Sequence variants of a nanobody against hematopoietic prostaglandin D synthase

The target is chicken (Gallus gallus) hematopoietic prostaglandin D synthase.

Target sequence: PNYKLTYFNLRGRAEICRYLFAYAGIKYEDHRLEGADWPKIKPTIPFGKVPILEVDGVIIHQSLAIARYLARESGLAGQTPVEQALADAIVDTIDDFMMLFPWAEKNQDVKEKAFNDILTNKAPELLKDLDTFLGDKKWFVGKSVTWADFYWDVCSTTLLSYKADLADKYPRLLALRDRVEALPAIAAWIQKRPKTAI

Starting nanobody, numbered sequentially rather than by an antibody scheme: QVQLVESGGGLVQPGGSLRLSCAASGFEFSMSFMTWVRQAPGKGPEWIAVILNNFPQYRTDSTKGRFTISRDNAKNTLYLQMTSLKPEDTALYYCAKVWFEDGFFEIDYRGPGTQVTVSS

The two are predicted to dock like this:
């Protein structure tokens, strides 16, 4: 199929999709909106939000719906129905936490204070739970990497960009980041991707 | 109250180096995007780079590889290391606190700037 991923020129909500394309070796157009293009494009987008994925002209919206579709197409969603449910649960848990951040807040002082509070006072509980779930396993779910591991790496990159010492108490979670980023296809993507602040 | 104060500008020979500093106060520095922008007479503003902590995004092609944006959150200070300076780099350089929405960066507050003049 012809794949076209549309998002802003940043990692953001699209990066999980880009990890999946890279790992699976699937050719796609990585369409990055520039400047003020968004107000012009937004009215043409179902539900008015990016990322979207075109699959032979059919538009799929919602970053995690796109990512789950790609994970299933590439064998990265879990090997059994139970493993698939577990991978979904980890992704949803991380995403619930990311949704706590007031990304859309217009008052920058309020936004910055909320970000600091969430990173200082709420992130430790998530990290402890993820660390406990990971335990001594190589990957969150099953015997091979899934999109849950990718989503941890993608989201924690952003979290660490705000607070570099965030996961210092959780070396297994940091090691998981290293393990994901050491996968040859992921390492190659990280090297070549546009360098953006988020 | 947000305050941004730049320093480190001055007169420098072509090929020279300068390090600009921006002392910041009155906001959550580590939670904020910061930028260096330059303004030459008769030209529009040029965004050199935007940075969130250790994640820079360079925005002006003519300065890539010569200018490096960085910050020290413990000192609430933003830096611009400039090397291989050329006469066309002559401009007022200012730092700014920046916010981000829907793919756009916009200046929230800016400093008064520091003049960099590159000439023989």
């Amino acid at each position: 199929p012809n794949y076209k991923l549309t998002y802003f020129n940043l990692r953001g909500r699209a990066e999980i999709c880009r990890y999946l394309f890279a790992y699976a070796g699937i050719k796609y157009e990585d369409h990055r909106l520039e400047g003020a293009d968004w107000p012009k494009i937004k009215p043409t987008i179902p539900f008015g939000k990016v990322p979207i994925l075109e699959v032979d002209g059919v538009i799929i919206h919602q970053s995690l719906a796109i990512a789950r579709y790609l994970a299933r197409e590439s064998g990265l969603a879990g090997q059994t129905p139970v493993e698939q449910a577990l991978a979904d649960a980890i992704v949803d848990t991380i995403d619930d936490f990311m949704m706590l951040f007031p990304w859309a807040e217009k008052n920058q002082d309020v936004k910055e204070k909320a970000f600091n509070d969430i990173l200082t006072n709420k992130a430790p509980e998530l990290l402890k739970d993820l660390d406990t779930f990971l335990g001594d396993k190589k990957w969150f779910v099953g015997k091979s990497v899934t999109w849950a591991d990718f989503y941890w790496d993608v989201c924690s990159t952003t979290l660490l960009s705000y607070k570099a010492d965030l996961a210092d108490k959780y070396p297994r979670l940091l090691a998981l980041r290293d393990r994901v980023e050491a996968l040859p296809a992921i390492a190659a993507w990280i090297q070549k991707r546009p360098k953006t602040a988020i | 109250q947000v305050q941004l104060v730049e320093s480190g500008g001055g007169l420098v020979q072509p090929g020279g180096s300068l390090r600009l500093s921006c002392a910041a106060s009155g906001f959550e520095f580590s939670m904020s995007f910061m930028t260096w922008v330059r303004q030459a007479p008769g030209k529009g503003p040029e965004w050199i780079a935007v940075i969130l902590n250790n994640f820079p995004q360079y925005r002006t092609d003519s300065t890539k590889g010569r200018f490096t944006i960085s910050r020290d959150n413990a000192k609430n200070t933003l830096y611009l290391q400039m090397t291989s300076l050329k006469p066309e780099d002559t401009a007022l350089y200012y730092c700014a606190k920046v916010w981000f929405e829907d793919g756009f960066f916009e200046i929230d507050y800016r400093g008064p700037g520091t003049q960099v003049t590159v000439s023989s």

Every structure and binding outcome here is computed, not measured.

The first trial, Phe55→Ala/Trp99→Ala/Phe104→Asn, removes three aromatic side chains from the starting design, the initial reference. Phe55 in CDR2 lies against target Arg11, Thr157, Ser161 and Ala197, while in CDR3 Trp99 meets target Gln108 and Phe104 meets target Gly35 and Ala36. Under these mutations, predicted binding is far worse. The binder can no longer be placed reliably, and the loss cannot be assigned to any one ring.

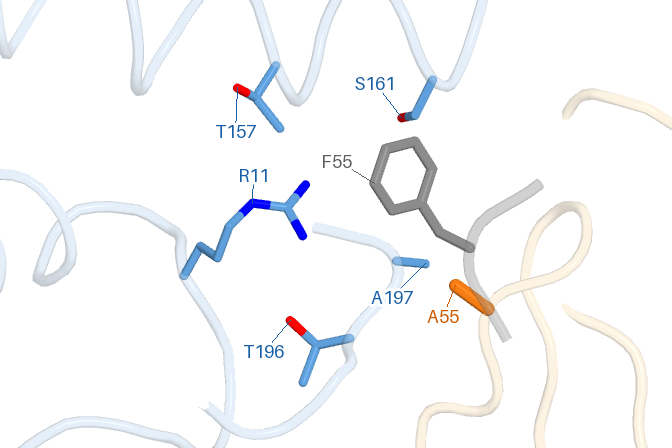
Phe55→Ala near target Arg11, Thr157, Ser161 and Ala197, with the old side chain gray, the new one orange and target residues blue. Only one of the repeated predictions is pictured each time, with dashes for its possible hydrogen bonds; only those that persist from model to model count as bonds in the text.

The second trial, Glu28→Thr/Phe55→Ala/Trp99→Tyr, alters two of the same rings along with Glu28, a CDR1 residue resting on target Glu112. If these mutations are applied, binding is expected to fall sharply. Thr28 moves to target Asn116 and Tyr99 stays on target Gln108, but Ala55 has no lasting contact, and binder Asn53 changes hydrogen-bond partners. Losing the ring may unsettle this version of CDR2.

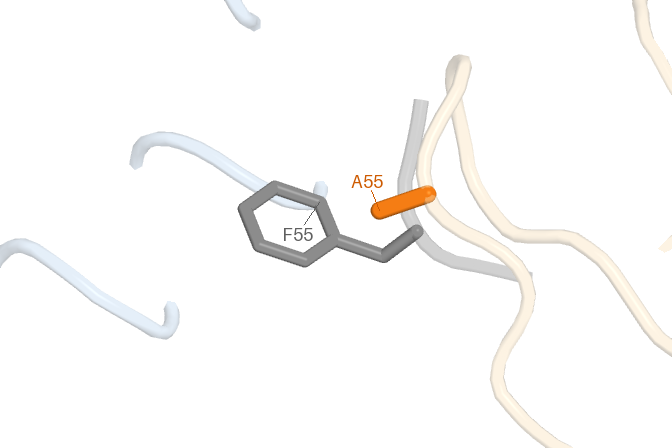
Phe55→Ala, with the old binder laid onto the new pose and no target residue close enough to draw.

The third trial, Phe33→Trp, enlarges a CDR1 ring that sits against the target's last two residues, Ala197 and Ile198. According to the prediction, this makes the binder far worse at holding the target. No dependable bound arrangement emerges, suggesting that the space fits a phenyl ring but not the larger indole.

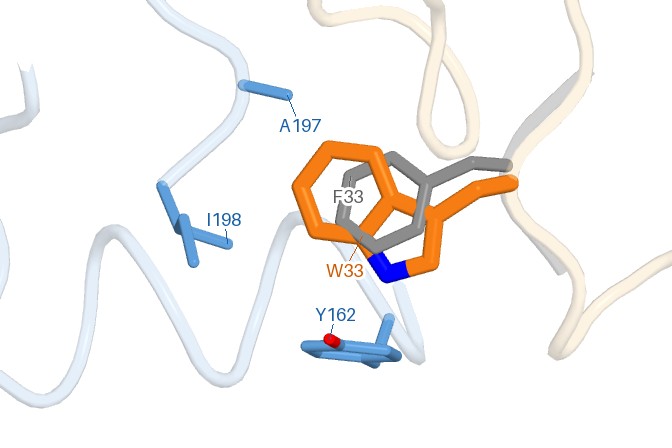
Phe33→Trp beside target Tyr162, Ala197 and Ile198.

The fourth trial applies Trp99→Tyr alone, at the contact with target Gln108. It is likely an improvement in predicted binding, and becomes the reference. Tyrosine keeps that contact, and a smaller, more polar ring may suit the glutamine, although no added interaction explains the gain.

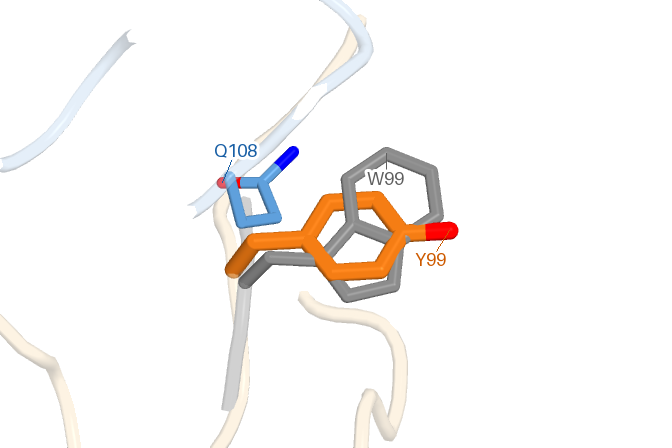
Trp99→Tyr beside target Gln108.

The fifth trial is Ser32→Tyr/Tyr58→Asp/Phe100→Leu. Ser32 in CDR1 hydrogen-bonds to target Glu112, Tyr58 has no regular partner, and Phe100 in CDR3 touches target Leu10 and Ile198. On this prediction, the mutations would make binding stronger, and all three are carried forward. Tyr32 keeps the hydrogen bond, lies against target Gln108 and Glu112, and also bonds to the Gln108 backbone. Leu100 retains only target Leu10, and Asp58 stays out of contact. The longer reach of tyrosine is a plausible cause, but its effect is not isolated.

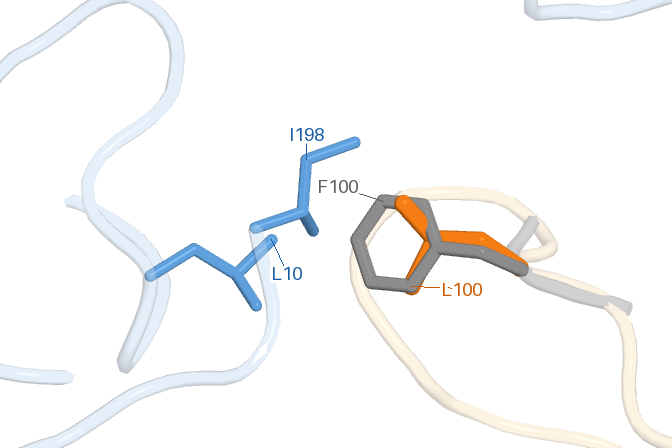
Phe100→Leu beside target Leu10 and Ile198.

The sixth trial, Phe104→Val, shrinks a side chain that now spans target Phe8, Leu33, Glu34, Gly35 and Trp38. Under this mutation, modelled binding is slightly better, and the variant becomes the reference. Valine reaches only Gly35 of that patch, but binder Gly26 and Phe27 engage target Gln108, and binder Leu52 meets target Ile198. A small shift of the binder may offset the lost packing.

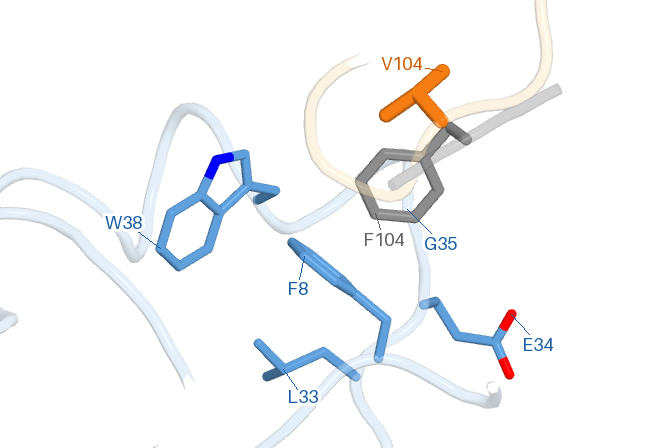
Phe104→Val beside target Phe8, Leu33, Glu34, Gly35 and Trp38.

The seventh trial, Phe55→Tyr/Gln57→Trp, enlarges two CDR2 residues. Phe55 occupies its site by target Thr157 and Ser161, while Gln57 runs along target Lys195 to Ala197 and hydrogen-bonds to the target backbone at Asn9 and Ala197. If the pair is applied, predicted binding drops steeply. The model finds no reliable placement; crowding near the target's C-terminus and loss of the glutamine amide are both possible causes.

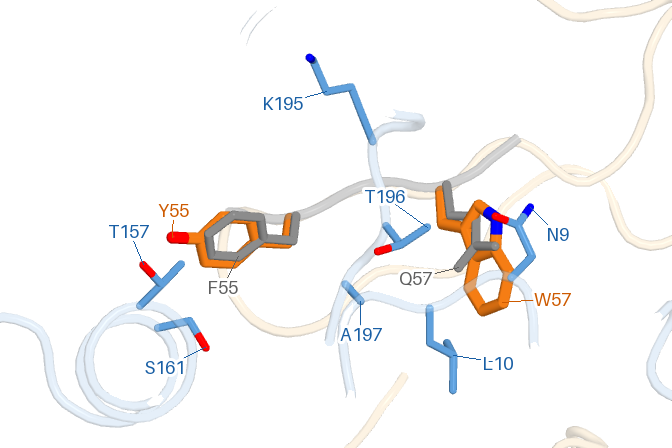
Phe55→Tyr/Gln57→Trp near target Asn9, Thr157, Ser161 and Lys195 to Ala197.

The eighth trial, Phe27→Arg/Phe33→Ile/Gln57→Asp, replaces the same glutamine, the Phe27 ring on target Gln108, and the Phe33 ring on target Ala197 and Ile198. According to the prediction, the binder becomes much worse at holding the target. Arg27 forms a salt bridge with target Asp109 but approaches the like charge of target Lys113. Ile33 falls out of contact, and Asp57 makes neither backbone hydrogen bond. A looser hold on the target's C-terminus probably contributes.

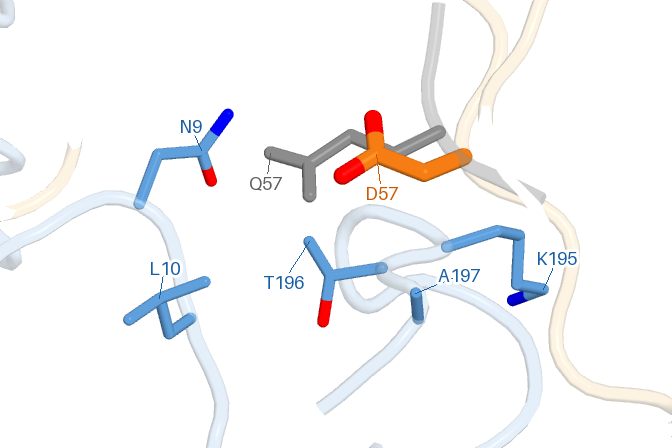
Gln57→Asp near target Asn9 and Lys195 to Ala197.

The ninth trial is Tyr32→Leu/Glu101→Ser. Tyr32 hydrogen-bonds to target Glu112, and Glu101 in CDR3 forms a salt bridge with target Lys106. The pair is likely a major setback for predicted binding. Both new residues only graze those partners. Leucine has no hydroxyl and serine is short and uncharged, so the loss of either polar link, or both, may be responsible.

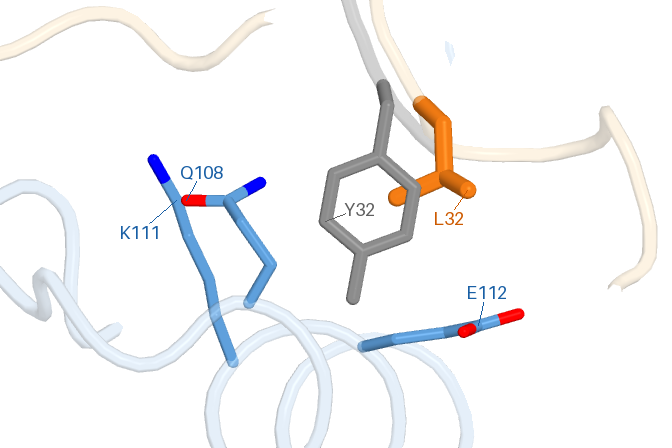
Tyr32→Leu beside target Gln108, Lys111 and Glu112.

The tenth trial, Glu28→Thr, replaces an acid that hydrogen-bonds to target Asn116 and sits near the like charge of target Glu112, to which its backbone also bonds. On this prediction, binding would be about the same, and the reference stands. Threonine keeps the backbone bond and adds another to Glu112, but gives up Asn116. These changes may cancel.

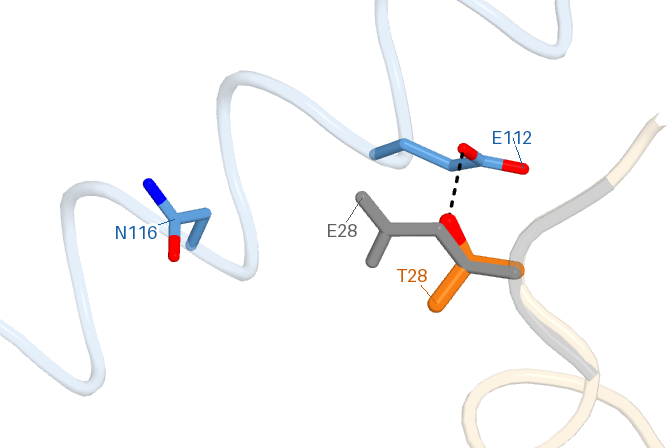
Glu28→Thr beside target Glu112 and Asn116.

The eleventh trial, Phe55→Ala/Pro56→Val/Gln57→Glu, changes the CDR2 stretch facing target Lys195 to Ala197, a segment that Pro56 only brushes. Under these mutations, computed binding is worse. Ala55 keeps only target Ala197, Val56 remains marginal, and Glu57 loses the bond to target Asn9. Binder Leu52 also leaves the target's C-terminus, so the cost may reflect thinner contact across the loop.

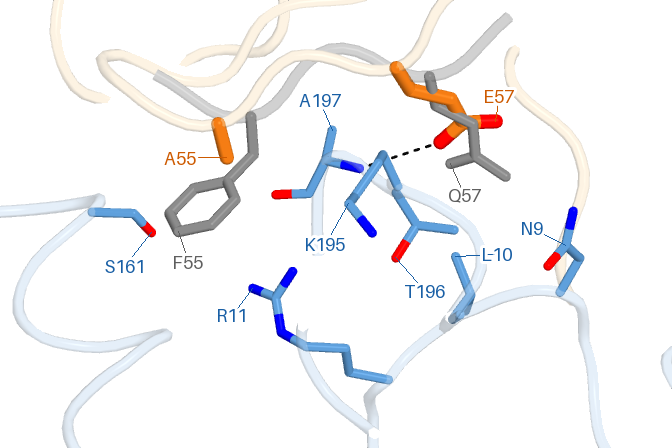
Phe55→Ala/Gln57→Glu near target Asn9, Arg11, Ser161 and Lys195 to Ala197.

The twelfth trial, Asp102→Phe, puts a ring at a CDR3 position in faint contact with target Phe8 and Trp38. If it is applied, binding is expected to go down slightly. Phenylalanine engages those aromatics no more closely, so it probably adds hydrophobic surface without burying it.

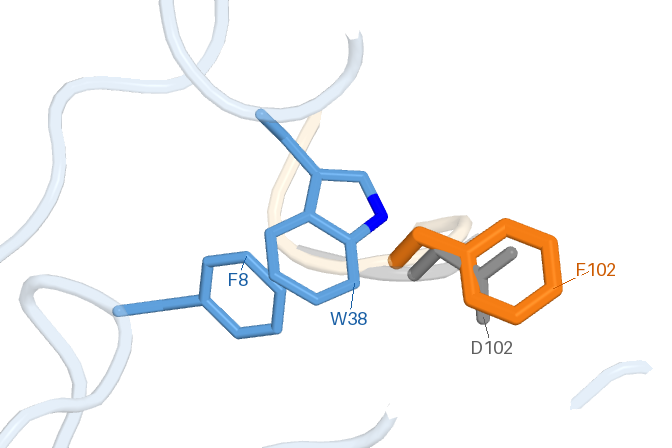
Asp102→Phe beside target Phe8 and Trp38.

The thirteenth trial is Asn53→Gly/Val104→Phe. Asn53 in CDR2 hydrogen-bonds to the backbone of target Ser161, and Val104 touches target Gly35. According to the prediction, the pair makes the binder better at holding the target, and both mutations enter the reference. Phe104 again covers the target patch formed by Phe8, Leu33 to Gly35 and Trp38. Gly53 hardly reaches target Ser161, which binder Leu52 now contacts. Since valine was slightly preferred at position 104 earlier, the gain may come from glycine letting CDR2 settle, or from the combination.

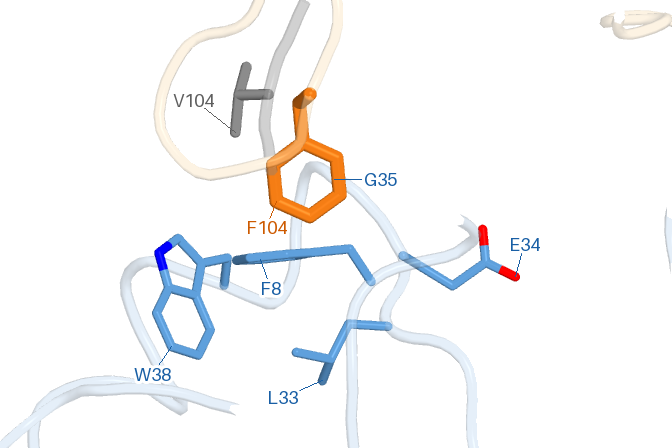
Val104→Phe beside target Phe8, Leu33, Glu34, Gly35 and Trp38.

The fourteenth trial repeats Glu28→Thr on the new reference, where the acid still lies against target Glu112. For predicted binding it is likely a wash, and it is not kept. Threonine again replaces the charge repulsion with a hydrogen bond, which suggests that neither matters much here.

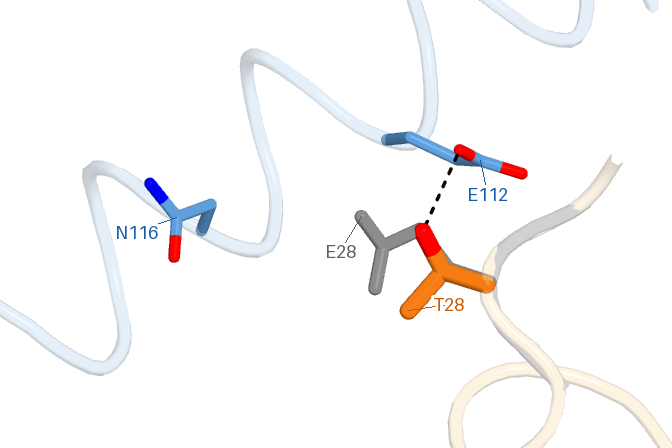
Glu28→Thr near target Glu112 and Asn116.

The fifteenth trial, Glu28→Lys, reverses the charge beside target Glu112. On this prediction, binding would be essentially no different, and the reference stays. Lysine keeps the backbone bond but forms no salt bridge. Elsewhere, binder Asp102 gains bonds to target Trp38 and Lys42, while binder Phe55 leaves target Arg11. Position 28 seems indifferent to charge.

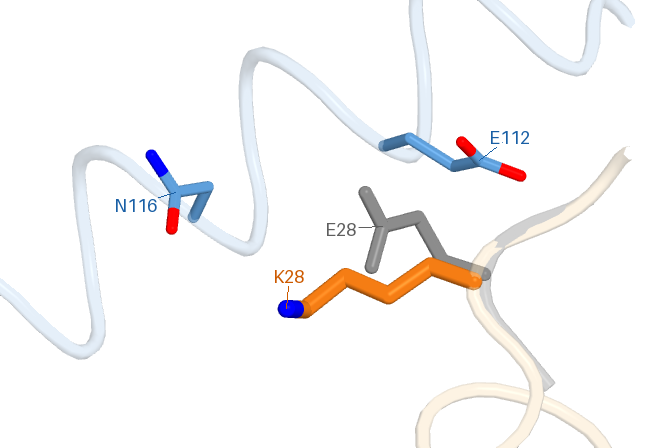
Glu28→Lys beside target Glu112 and Asn116.

The sixteenth trial is Met31→Ile/Phe55→Val. Met31 in CDR1 lies along a target helix at Glu112, Phe115 and Asn116, and Phe55 touches target Arg11, Thr157 and Ala197. Under this pair, predicted binding is largely unaffected, and neither mutation is kept. Ile31 trades target Asn116 for target Tyr162, and Val55 holds only Ala197. A new backbone hydrogen bond between binder Gly53 and target Ser161 may compensate for the missing ring.

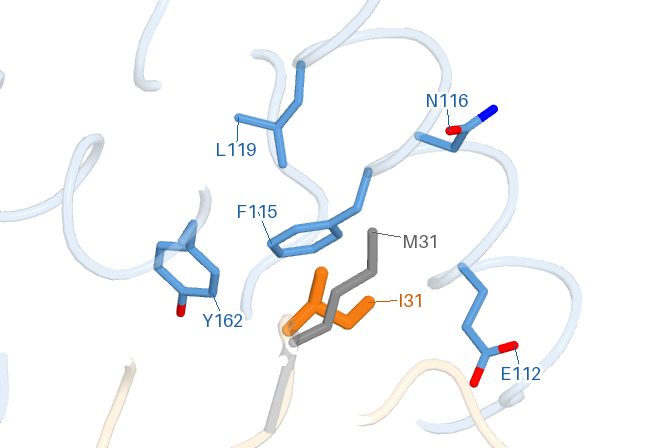
Met31→Ile beside target Glu112, Phe115, Asn116 and Tyr162.

The seventeenth trial, Tyr32→Asn/Asp102→Trp, changes the residues that meet target Glu112 and Trp38, respectively. If both are applied, predicted binding goes down. Each replacement keeps its partner, and Asn32 even keeps the hydrogen bond, but binder Met31 and the Glu28 backbone lose their hold on target Glu112. The tyrosine ring may help seat CDR1, though an aromatic at position 102 may also carry a cost.

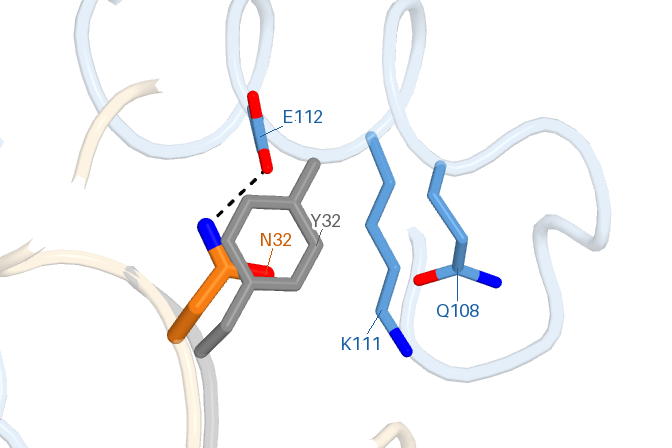
Tyr32→Asn beside target Gln108, Lys111 and Glu112.

The eighteenth trial is Phe27→Thr/Phe55→Ala. Phe27 now only skims target Gln108 and Glu112, while Phe55 rests on target Arg11, Thr157 and Ala197. According to the prediction, the binder is no better or worse at holding the target, so the reference stands. Thr27 has no stable partner and Ala55 keeps only Ala197, but binder Lys97 gains a salt bridge with target Glu112. The ring at position 55 appears dispensable here, perhaps because Gly53 lets the loop adapt.

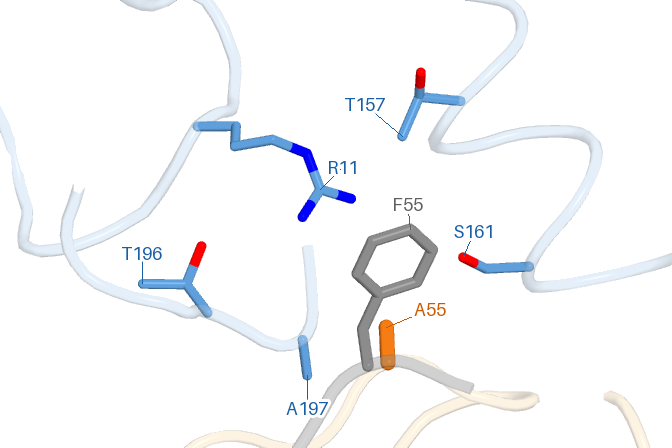
Phe55→Ala beside target Arg11, Thr157, Ser161 and Ala197.

The nineteenth trial is Gln57→Glu/Asp58→Tyr/Phe104→Gln. Gln57 bonds to the target backbone at Asn9 and Ala197, Asp58 has no steady partner, and Phe104 covers the patch around target Trp38. In predicted binding the set is likely a wash, and it is not adopted. Glu57 keeps the Ala197 bond, Tyr58 remains unengaged, and Gln104 lies on target Gly35 and Ala36. The contacts do not explain why the reduced packing costs so little.

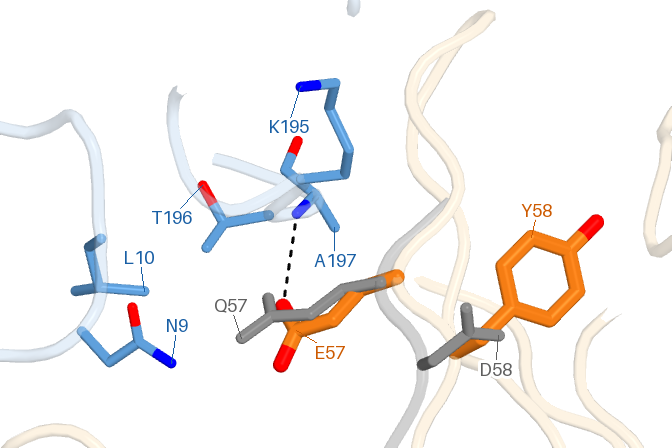
Gln57→Glu/Asp58→Tyr with target Asn9, Leu10 and Lys195 to Ala197.

The best design overall is that of the thirteenth trial, which differs from the start by Ser32→Tyr/Asn53→Gly/Tyr58→Asp/Trp99→Tyr/Phe100→Leu. Its interface is modelled with confidence, and its predicted binding is far better than that of the starting nanobody.

Final sequence: QVQLVESGGGLVQPGGSLRLSCAASGFEFSMYFMTWVRQAPGKGPEWIAVILGNFPQDRTDSTKGRFTISRDNAKNTLYLQMTSLKPEDTALYYCAKVYLEDGFFEIDYRGPGTQVTVSS

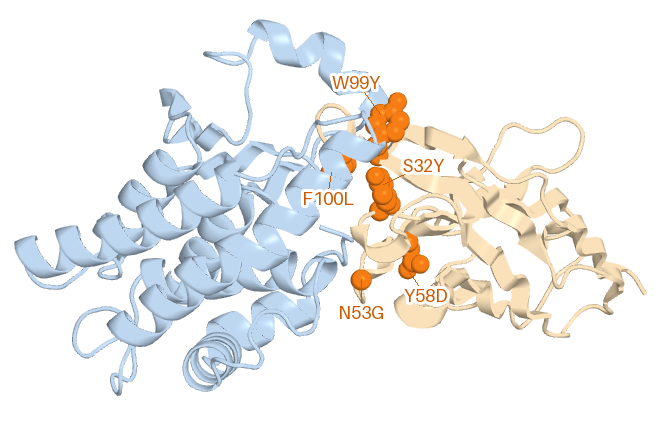
The final complex, with the target pale blue, the binder pale orange and side chains that differ from the start as orange spheres.

The predictions favor a binder that combines polar links on one part of this target with close packing at its C-terminus. The polar links come from binder Tyr32, which offers a ring and a hydroxyl to target Glu112, and binder Glu101, which pairs with target Lys106. Against the C-terminal residues, the binder does best with phenylalanine at position 33 and a side chain of glutamine's length at 57, able to hydrogen-bond to the target backbone; glutamate is tolerated there in one combination. Tyrosine is preferred to tryptophan at binder position 99, while Gly53, and Leu100 against target Leu10, are supported only as parts of combinations.

Other binder positions allow more freedom. Position 28 accepts acidic, neutral or basic residues, 104 need not be aromatic, and 55 can be small in the variants carrying Gly53, although every earlier set with alanine there fares worse. The predictions disfavor tryptophan at 33, enlarging 55 and 57 together, shortening 33 and 57 together, removing the polar groups of both 32 and 101 and, more mildly, an aromatic ring at 102.